The target was ribosome-binding factor A from the Bacteroidota/Chlorobiota group.

Target sequence: MSIRTERVASLIREELGTMLSREFSGSMEFGFTTVTETRVTPDLRTARVFVSIMGSAAKVEKTMAQIEKKKAYYRSELAERINLKFAPAIEFRLDKSLDNAMHIEELIKQIHKDDPKQPKDE

Starting nanobody, numbered sequentially: QVQLVESGGGLVQSGDSLRLSCTASGRIFGALFIGWYRQAPGKRRELVADILGIGNTDYADSVKGRFTISRDNTKDTVYLQMNSLKPEDTAVYYCNADFVFEGRNYWGKGTQVTVSS

Predicted structure:
């Protein structure tokens, strides 16, 4: 990883993190959103931005859809904040580490609600 | 096209300060990196300081705490404030604007800085 790539990734993480956190802070409709990681291609033209969203599966899905809908807005705001004619193209990804943990906890809850020896069928 | 013109170089004594200016003939808005490099006789050109966007700065270790890079609010001029100058800072200083997304990299002609003992 180059020093330039790491500097651009860090700047994008900070700026988009602030934007997303502020947009969804205190929302009843959408989940609280943070940026957990940003990766930038060596040519600096594409940024993959990983987000963590707090809430039910339905709220997470709705929030991701809203973020994707506003992708052009976030790219334009990022370019303005860092004084660029064009920002890197942005690809949002859900950070599945939190989703996996929540999914595992849900499965454990379902097992505990059922009889300890109860299989899924019958 | 963009032309970069450096000014403010000269002969000074150890411990003195200088302020270099780089003025663009065209707009430097949209340069991903803008900054200063230097080349001493017999050495490779090295980064002195640059700005990513409007506020993310980087400095060579040898100048940290002594040099400060900034850009004018009009965005057509970049400055290098050089304090506590040392003889090893003697070099030709070049302004650079790197428009990475356009594949264009502009250099000034350089300004000589000479620091005597």
């Amino acid at each position: 990883m180059s020093i330039r790539t790491e500097r651009v990734a860090s700047l994008i993480r900070e700026e988009l993190g602030t934007m997303l956190s502020r947009e969804f802070s205190g929302s009843m409709e959408f989940g609280f959103t943070t940026v957990t990681e940003t990766r930038v291609t060596p040519d600096l033209r594409t940024a993959r931005v990983f987000v963590s969203i707090m809430g039910s599966a339905a709220k997470v899905e709705k929030t991701m859809a809203q973020i994707e809908k506003k992708k052009a807005y976030y790219r334009s705001e990022l370019a303005e904040r860092i004084n660029l004619k064009f920002a890197p193209a942005i690809e949002f990804r859900l950070d599945k580490s939190l989703d996996n943990a929540m999914h595992i906890e849900e499965l454990i809850k379902q097992i505990h609600k059922d009889d300890p020896k109860q299989p899924k069928d019958e | 096209q963009v032309q970069l013109v450096e000014s403010g170089g000269g002969l000074v004594q150890s411990g003195d300060s200088l302020r270099l200016s780089c003025t663009a003939s065209g707009r430097i808005f949209g340069a991903l990196f803008i900054g200063w490099y230097r080349q001493a006789p017999g050495k490779r050109r090295e980064l002195v300081a640059d700005i990513l966007g409007i506020g993310n700065t980087d400095y060579a270790d040898s100048v940290k705490g002594r040099f400060t890079i900034s850009r004018d609010n009009t965005k057509d001029t970049v400055y290098l404030q050089m304090n506590s100058l040392k003889p090893e800072d003697t070099a030709v200083y070049y302004c650079n604007a790197d428009f990475v997304f356009e594949g264009r990299n502009y250099w000034g002609k350089g300004t000589q800085v000479t620091v005597s003992s």

All structures and binding changes described here were predicted, and none was measured.

Candidate 1, p.Asp58Phe + p.Phe101Leu, was favored by the calculation and became the parent. In CDR2, Asp58 had only grazed target Arg7, whereas phenylalanine packed against both Ile3 and Arg7, plausibly covering their nonpolar parts. In CDR3, Leu101 kept the contacts with target Leu44 and Arg45, including a backbone hydrogen bond, and traded Pro88 for Ala87. Either mutation could have supplied the gain.

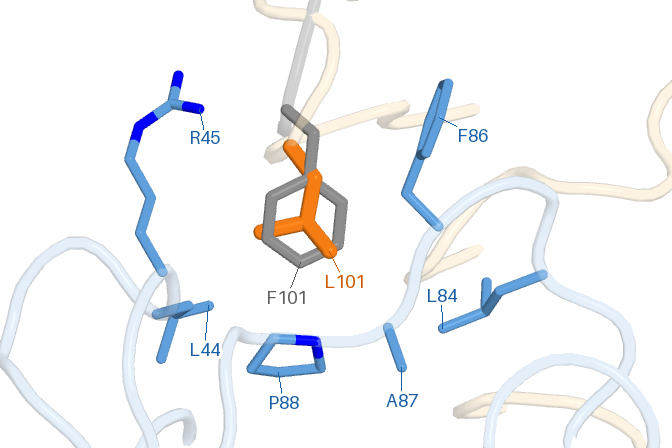
Mutation p.Phe101Leu is shown near target Leu44, Arg45 and Ala87, with the old side chain gray, the new orange and the target blue. Each close-up shows one of several predicted models, with close polar atoms joined by dashes; only those that persist from model to model count as bonds in the text.

Candidate 2, p.Ala31Ile + p.Ile54Tyr + p.Val100Met, came out behind in the prediction. Ile31 in CDR1 and Tyr54 in CDR2 formed hydrogen bonds to target Asn83, and Met100 stayed against target Leu44. However, position 54 left target Ile82 and binder Leu101 lost its hold on target Arg45, which may have outweighed the new bonds.

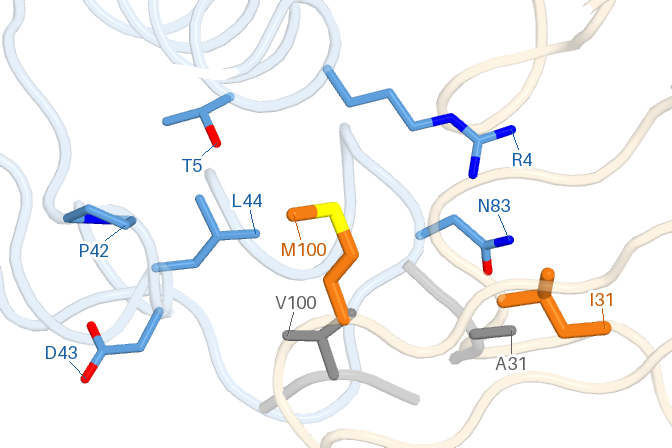
Mutations p.Val100Met + p.Ala31Ile appear with target Leu44 and Asn83.

Candidate 3, p.Asn56His + p.Asp98Ala, was strongly disfavored by the calculation and could not be placed reliably. In the parent, Asn56 of CDR2 hydrogen-bonded to target Arg7, and Asp98 of CDR3 formed a salt bridge with target Arg4. Alanine removed that charge, and histidine may not have matched asparagine's bonding geometry.

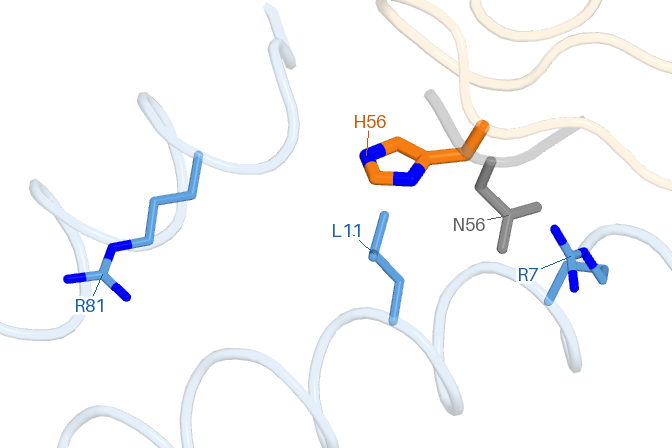
Mutation p.Asn56His is drawn beside target Arg7, Leu11 and Arg81.

With p.Phe58Met + p.Asp98Tyr, candidate 4 fell behind the parent in the prediction. Met58 preserved the packing against target Ile3 and Arg7. Tyr98 lay against target Leu44 and gave up the salt bridge to Arg4, for which a new hydrogen bond from binder Asn96 was probably a poor substitute.

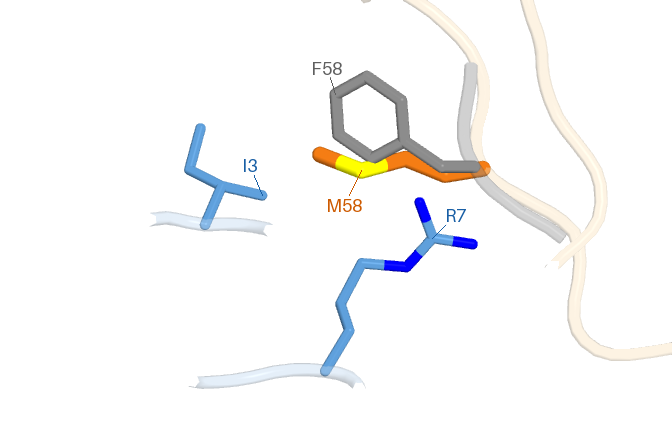
Mutation p.Phe58Met is shown with target Ile3 and Arg7.

Candidate 5 combined p.Phe33Val + p.Gly53Arg + p.Asn56Pro and came out far behind, with no dependable model of the complex. Valine removed a CDR1 ring that had rested on target Arg4 and Arg7, and proline lacked the amide side chain of Asn56. Arg53 also added positive charge near an already basic surface, another possible cost.

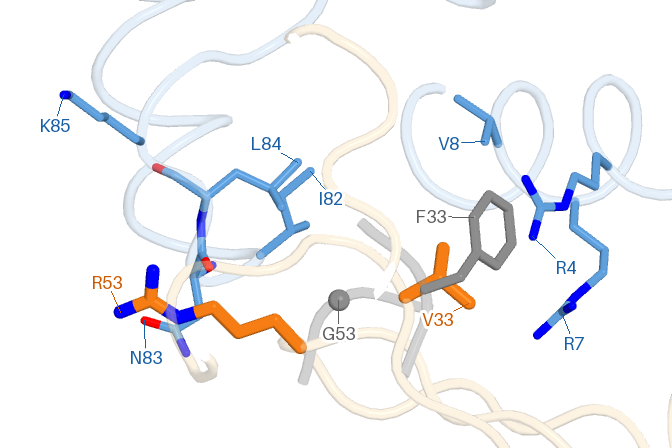
Mutations p.Phe33Val + p.Gly53Arg are overlaid on the parent's pose near target Arg4, Arg7 and Ile82.

For candidate 6, p.Leu52Tyr + p.Phe58Leu, the calculation was strongly unfavorable and the binding position uncertain. Leu52 in CDR2 had fitted against Arg7, Val8 and Leu11 of the target helix. Tyrosine may have been too bulky there, while Leu58 offered less surface than the ring it replaced.

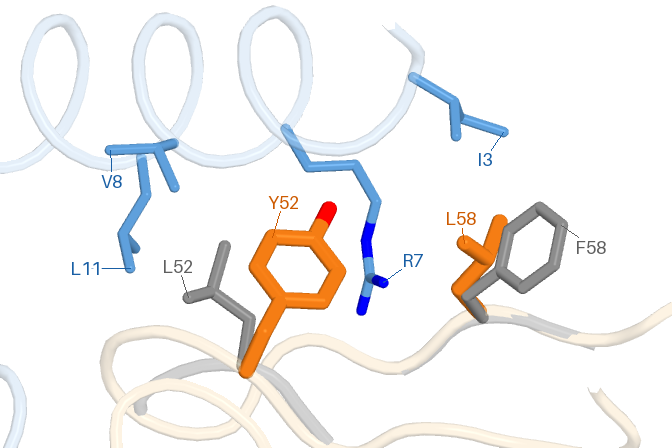
Mutations p.Leu52Tyr + p.Phe58Leu are superimposed on the parent's pose beside target Ile3, Arg7, Val8 and Leu11.

Candidate 7, p.Phe29Ser, came out level with the parent and was not kept. The CDR1 phenylalanine had packed against target Asn83, which serine hardly reached, so that contact apparently contributed little.

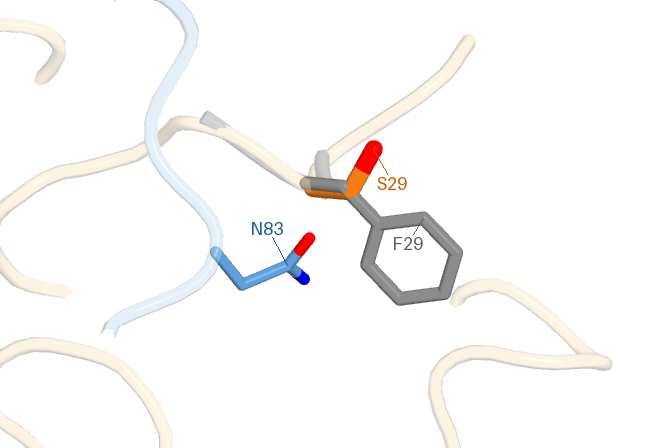
Mutation p.Phe29Ser appears beside target Asn83.

Candidate 8, p.Gly30Ser + p.Leu32Trp + p.Ile51Ala, was disfavored by the calculation. Trp32 extended a CDR1 contact with target Leu84 to Val8, Leu44 and Pro88, while position 51 stayed peripheral. Yet backbone hydrogen bonds disappeared between binder position 30 and target Asn83, and between binder Asn56 and target Arg7. The larger ring may have displaced the loops.

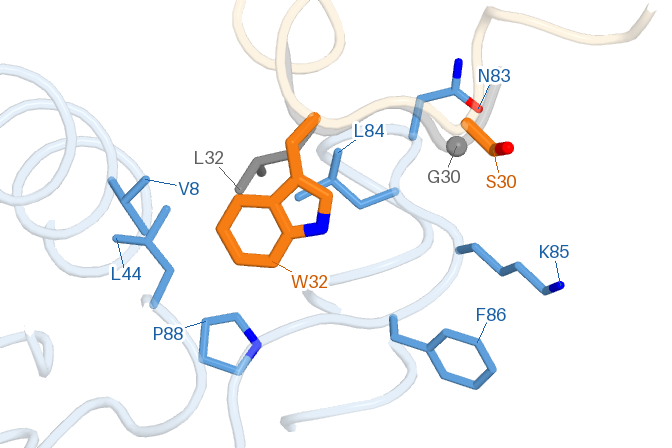
Mutations p.Leu32Trp + p.Gly30Ser are shown among target Val8, Leu44, Asn83 and Leu84.

Carrying p.Phe33Glu + p.Asn56Tyr + p.Gly103Tyr, candidate 9 trailed far behind in the prediction and had no trustworthy placement. Glutamate could in principle pair with the target's arginines, but it replaced the ring packed against them, and the Asn56 amide went too. Gly103 in CDR3 had only brushed target Arg45.

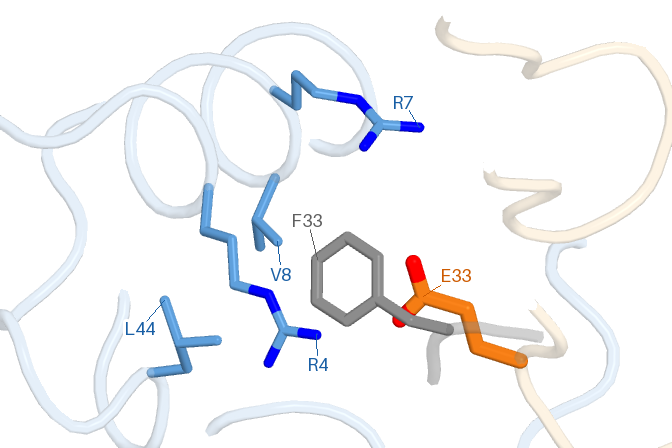
Mutation p.Phe33Glu is laid onto the parent's pose near target Arg4 and Arg7.

Candidate 10, p.Gly53Ser, came out ahead in the prediction and became the parent. Glycine had scarcely met the target, whereas this CDR2 serine hydrogen-bonded to the backbone of target Ile82, made a backbone hydrogen bond to Asn83 and packed against Leu84. A small hydroxyl side chain seemed well suited to this helix end. Elsewhere, binder Val100 gained a backbone bond to target Arg45, although binder Leu52 slipped off target Val8 and Leu11.

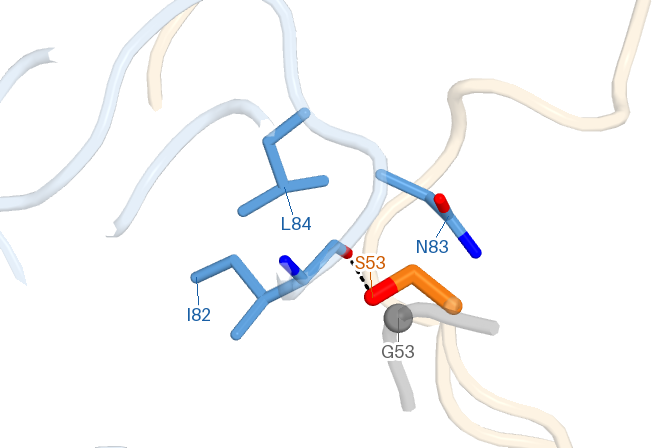
Mutation p.Gly53Ser is drawn with target Ile82, Asn83 and Leu84.

Candidate 11, p.Leu52Phe + p.Asn56Lys + p.Thr57Ala, was heavily disfavored and yielded no reliable complex. All three CDR2 positions had bordered target Arg7, though only Leu52 was firmly against it in this parent. Crowding by phenylalanine and repulsion between lysine and arginine were both plausible causes.

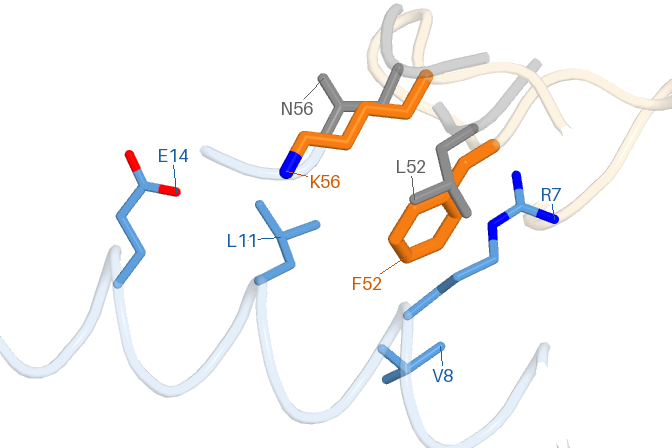
Mutations p.Leu52Phe + p.Asn56Lys appear near target Arg7, Leu11 and Glu14.

In candidate 12, p.Asp50Glu + p.Ser53Gly + p.Phe58Leu came out behind the parent. Glu50 in CDR2 formed salt bridges with both target Arg4 and Arg7, where aspartate had reached only Arg7. That apparently did not repay the loss of the Ser53 hydrogen bonds and of packing between position 58 and target Ile3.

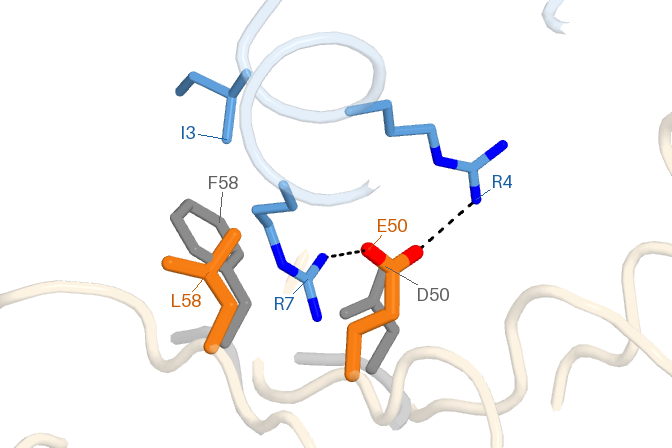
Mutations p.Phe58Leu + p.Asp50Glu are shown with target Ile3, Arg4 and Arg7.

Candidate 13, p.Leu32Phe + p.Glu102Gln, fell far behind in the prediction, its position unresolved. Leu32 had lain against target Val8 and Leu84, where a ring may have fitted poorly. Glu102 in CDR3 had packed against target Lys85 and Phe86, and glutamine removed a charge that possibly complemented the lysine.

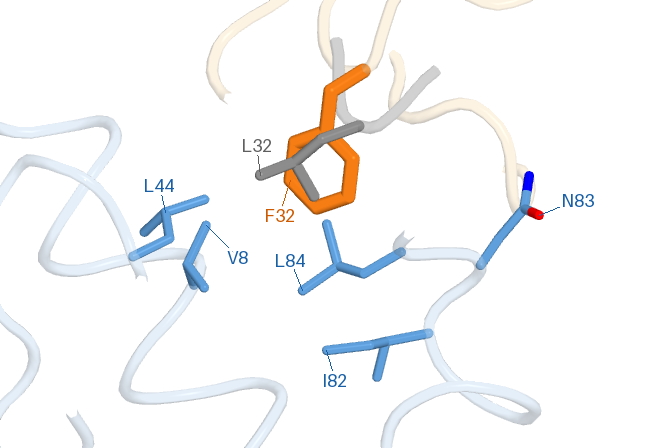
Mutation p.Leu32Phe is drawn among target Val8, Leu44 and Leu84.

Candidate 14, p.Phe58Val + p.Leu101Ile + p.Glu102Tyr, was strongly disfavored by the calculation, which found no convincing arrangement. Valine was probably too short to span target Ile3 and Arg7. The altered branching at 101 and the ring at 102 may also have spoiled the fit of CDR3 along target Lys85 to Pro88.

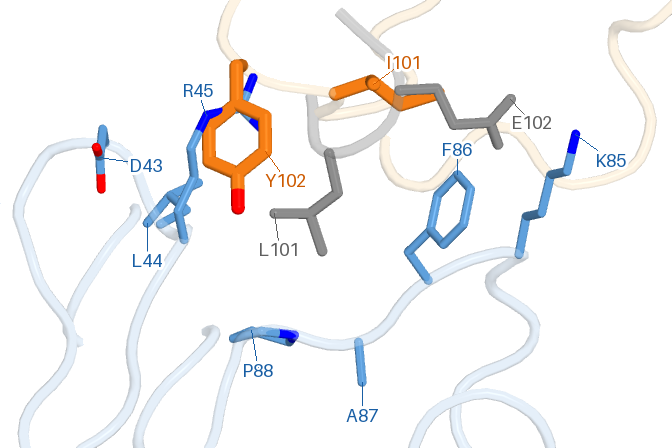
Mutations p.Leu101Ile + p.Glu102Tyr are overlaid on the parent's pose near target Arg45, Lys85 and Phe86.

With p.Gly30Pro, candidate 15 came out behind. Both residues made only glancing contact with target Asn83 and Leu84, so the contacts did not explain the result. Proline may have restricted the CDR1 backbone.

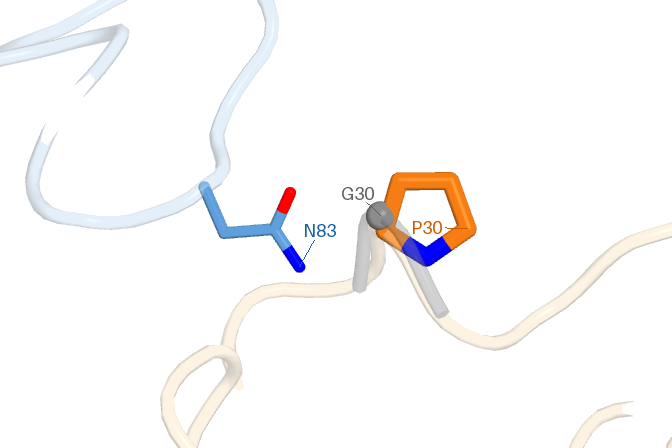
Mutation p.Gly30Pro appears next to target Asn83.

Candidate 16, p.Phe29Ser + p.Ile34Val + p.Ile54Pro, was favored by the calculation and became the parent. Neither Ser29 nor Val34 held a lasting target contact, and Pro54 covered target Leu11 and Ile82 as isoleucine had. Binder Leu52 regained target Val8 and Leu11, and binder Asn56 its backbone bond to target Arg7, while Ser53 lost its bond to target Asn83. Proline may have steadied CDR2, but its effect was not isolated.

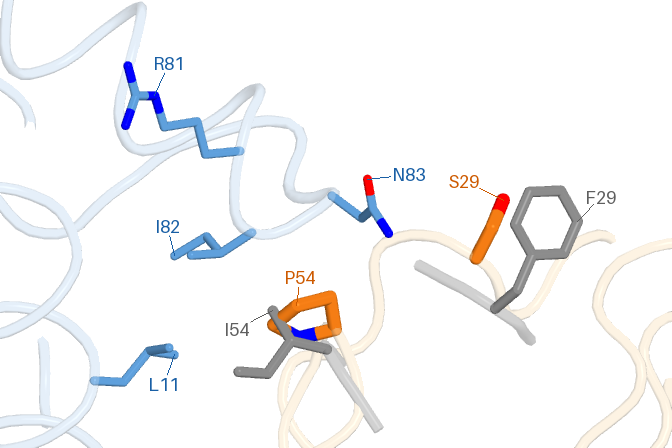
Mutations p.Ile54Pro + p.Phe29Ser are shown with target Leu11, Ile82 and Asn83.

Candidate 17, p.Pro54Arg, came out behind in the prediction. Arginine kept the local packing and added a salt bridge to target Glu15 and a hydrogen bond to the backbone of target Arg81. However, binder Leu52 lost target Val8 and Leu11, and binder Phe33 lost target Arg7. The new polar contacts may not have offset a more flexible loop and altered helix packing.

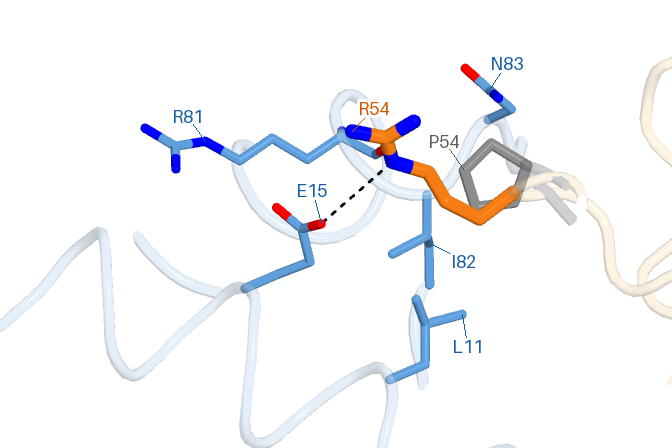
Mutation p.Pro54Arg is drawn beside target Leu11, Glu15, Arg81 and Ile82.

The best design was candidate 16, far ahead of the start in the prediction. It carried p.Phe29Ser + p.Ile34Val + p.Gly53Ser + p.Ile54Pro + p.Asp58Phe + p.Phe101Leu, and its interface was modelled with confidence.

Final sequence: QVQLVESGGGLVQSGDSLRLSCTASGRISGALFVGWYRQAPGKRRELVADILSPGNTFYADSVKGRFTISRDNTKDTVYLQMNSLKPEDTAVYYCNADFVLEGRNYWGKGTQVTVSS

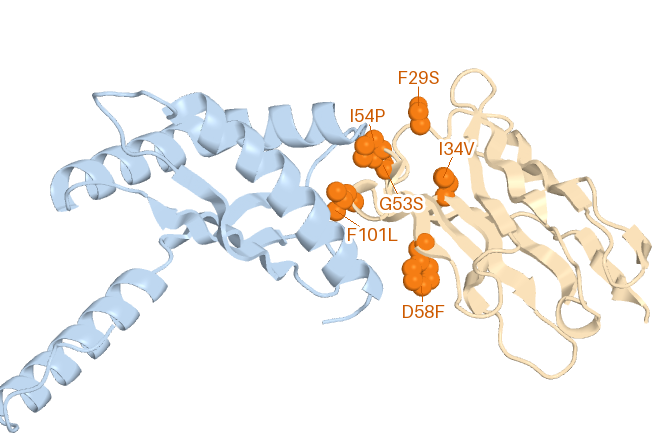
The final complex is shown with the target pale blue, the binder pale orange and side chains differing from the start as orange spheres.

Overall, the predictions favored a binder that met the target's N-terminal helix with both charge and packing. Binder Asp98 and Asp50 paired with target Arg4 and Arg7, respectively, and binder Asn56 hydrogen-bonded to the latter. Around them, aromatic Phe33 and Phe58 and compact, nonpolar Leu52 and Pro54 covered the helix face. Across the site, the predictions favored a small hydrogen-bond donor at 53 for the backbone of target Ile82, the only gain traced to a single mutation, and leucine at 32 against target Leu84. In CDR3, aliphatic Val100 and Leu101 made backbone bonds to target Arg45, while Glu102 lay against target Lys85 and Phe86.

The calculation disfavored proline at 30 and arginine in place of Pro54. It also disfavored every candidate that replaced Phe33, Asn56, Phe58, Asp98 or Glu102, or put an aromatic ring at 32 or 52, although those mutations were only tried in combinations. Extra bulk or salt bridges were no guarantee of better predicted binding when existing packing and hydrogen bonds were lost.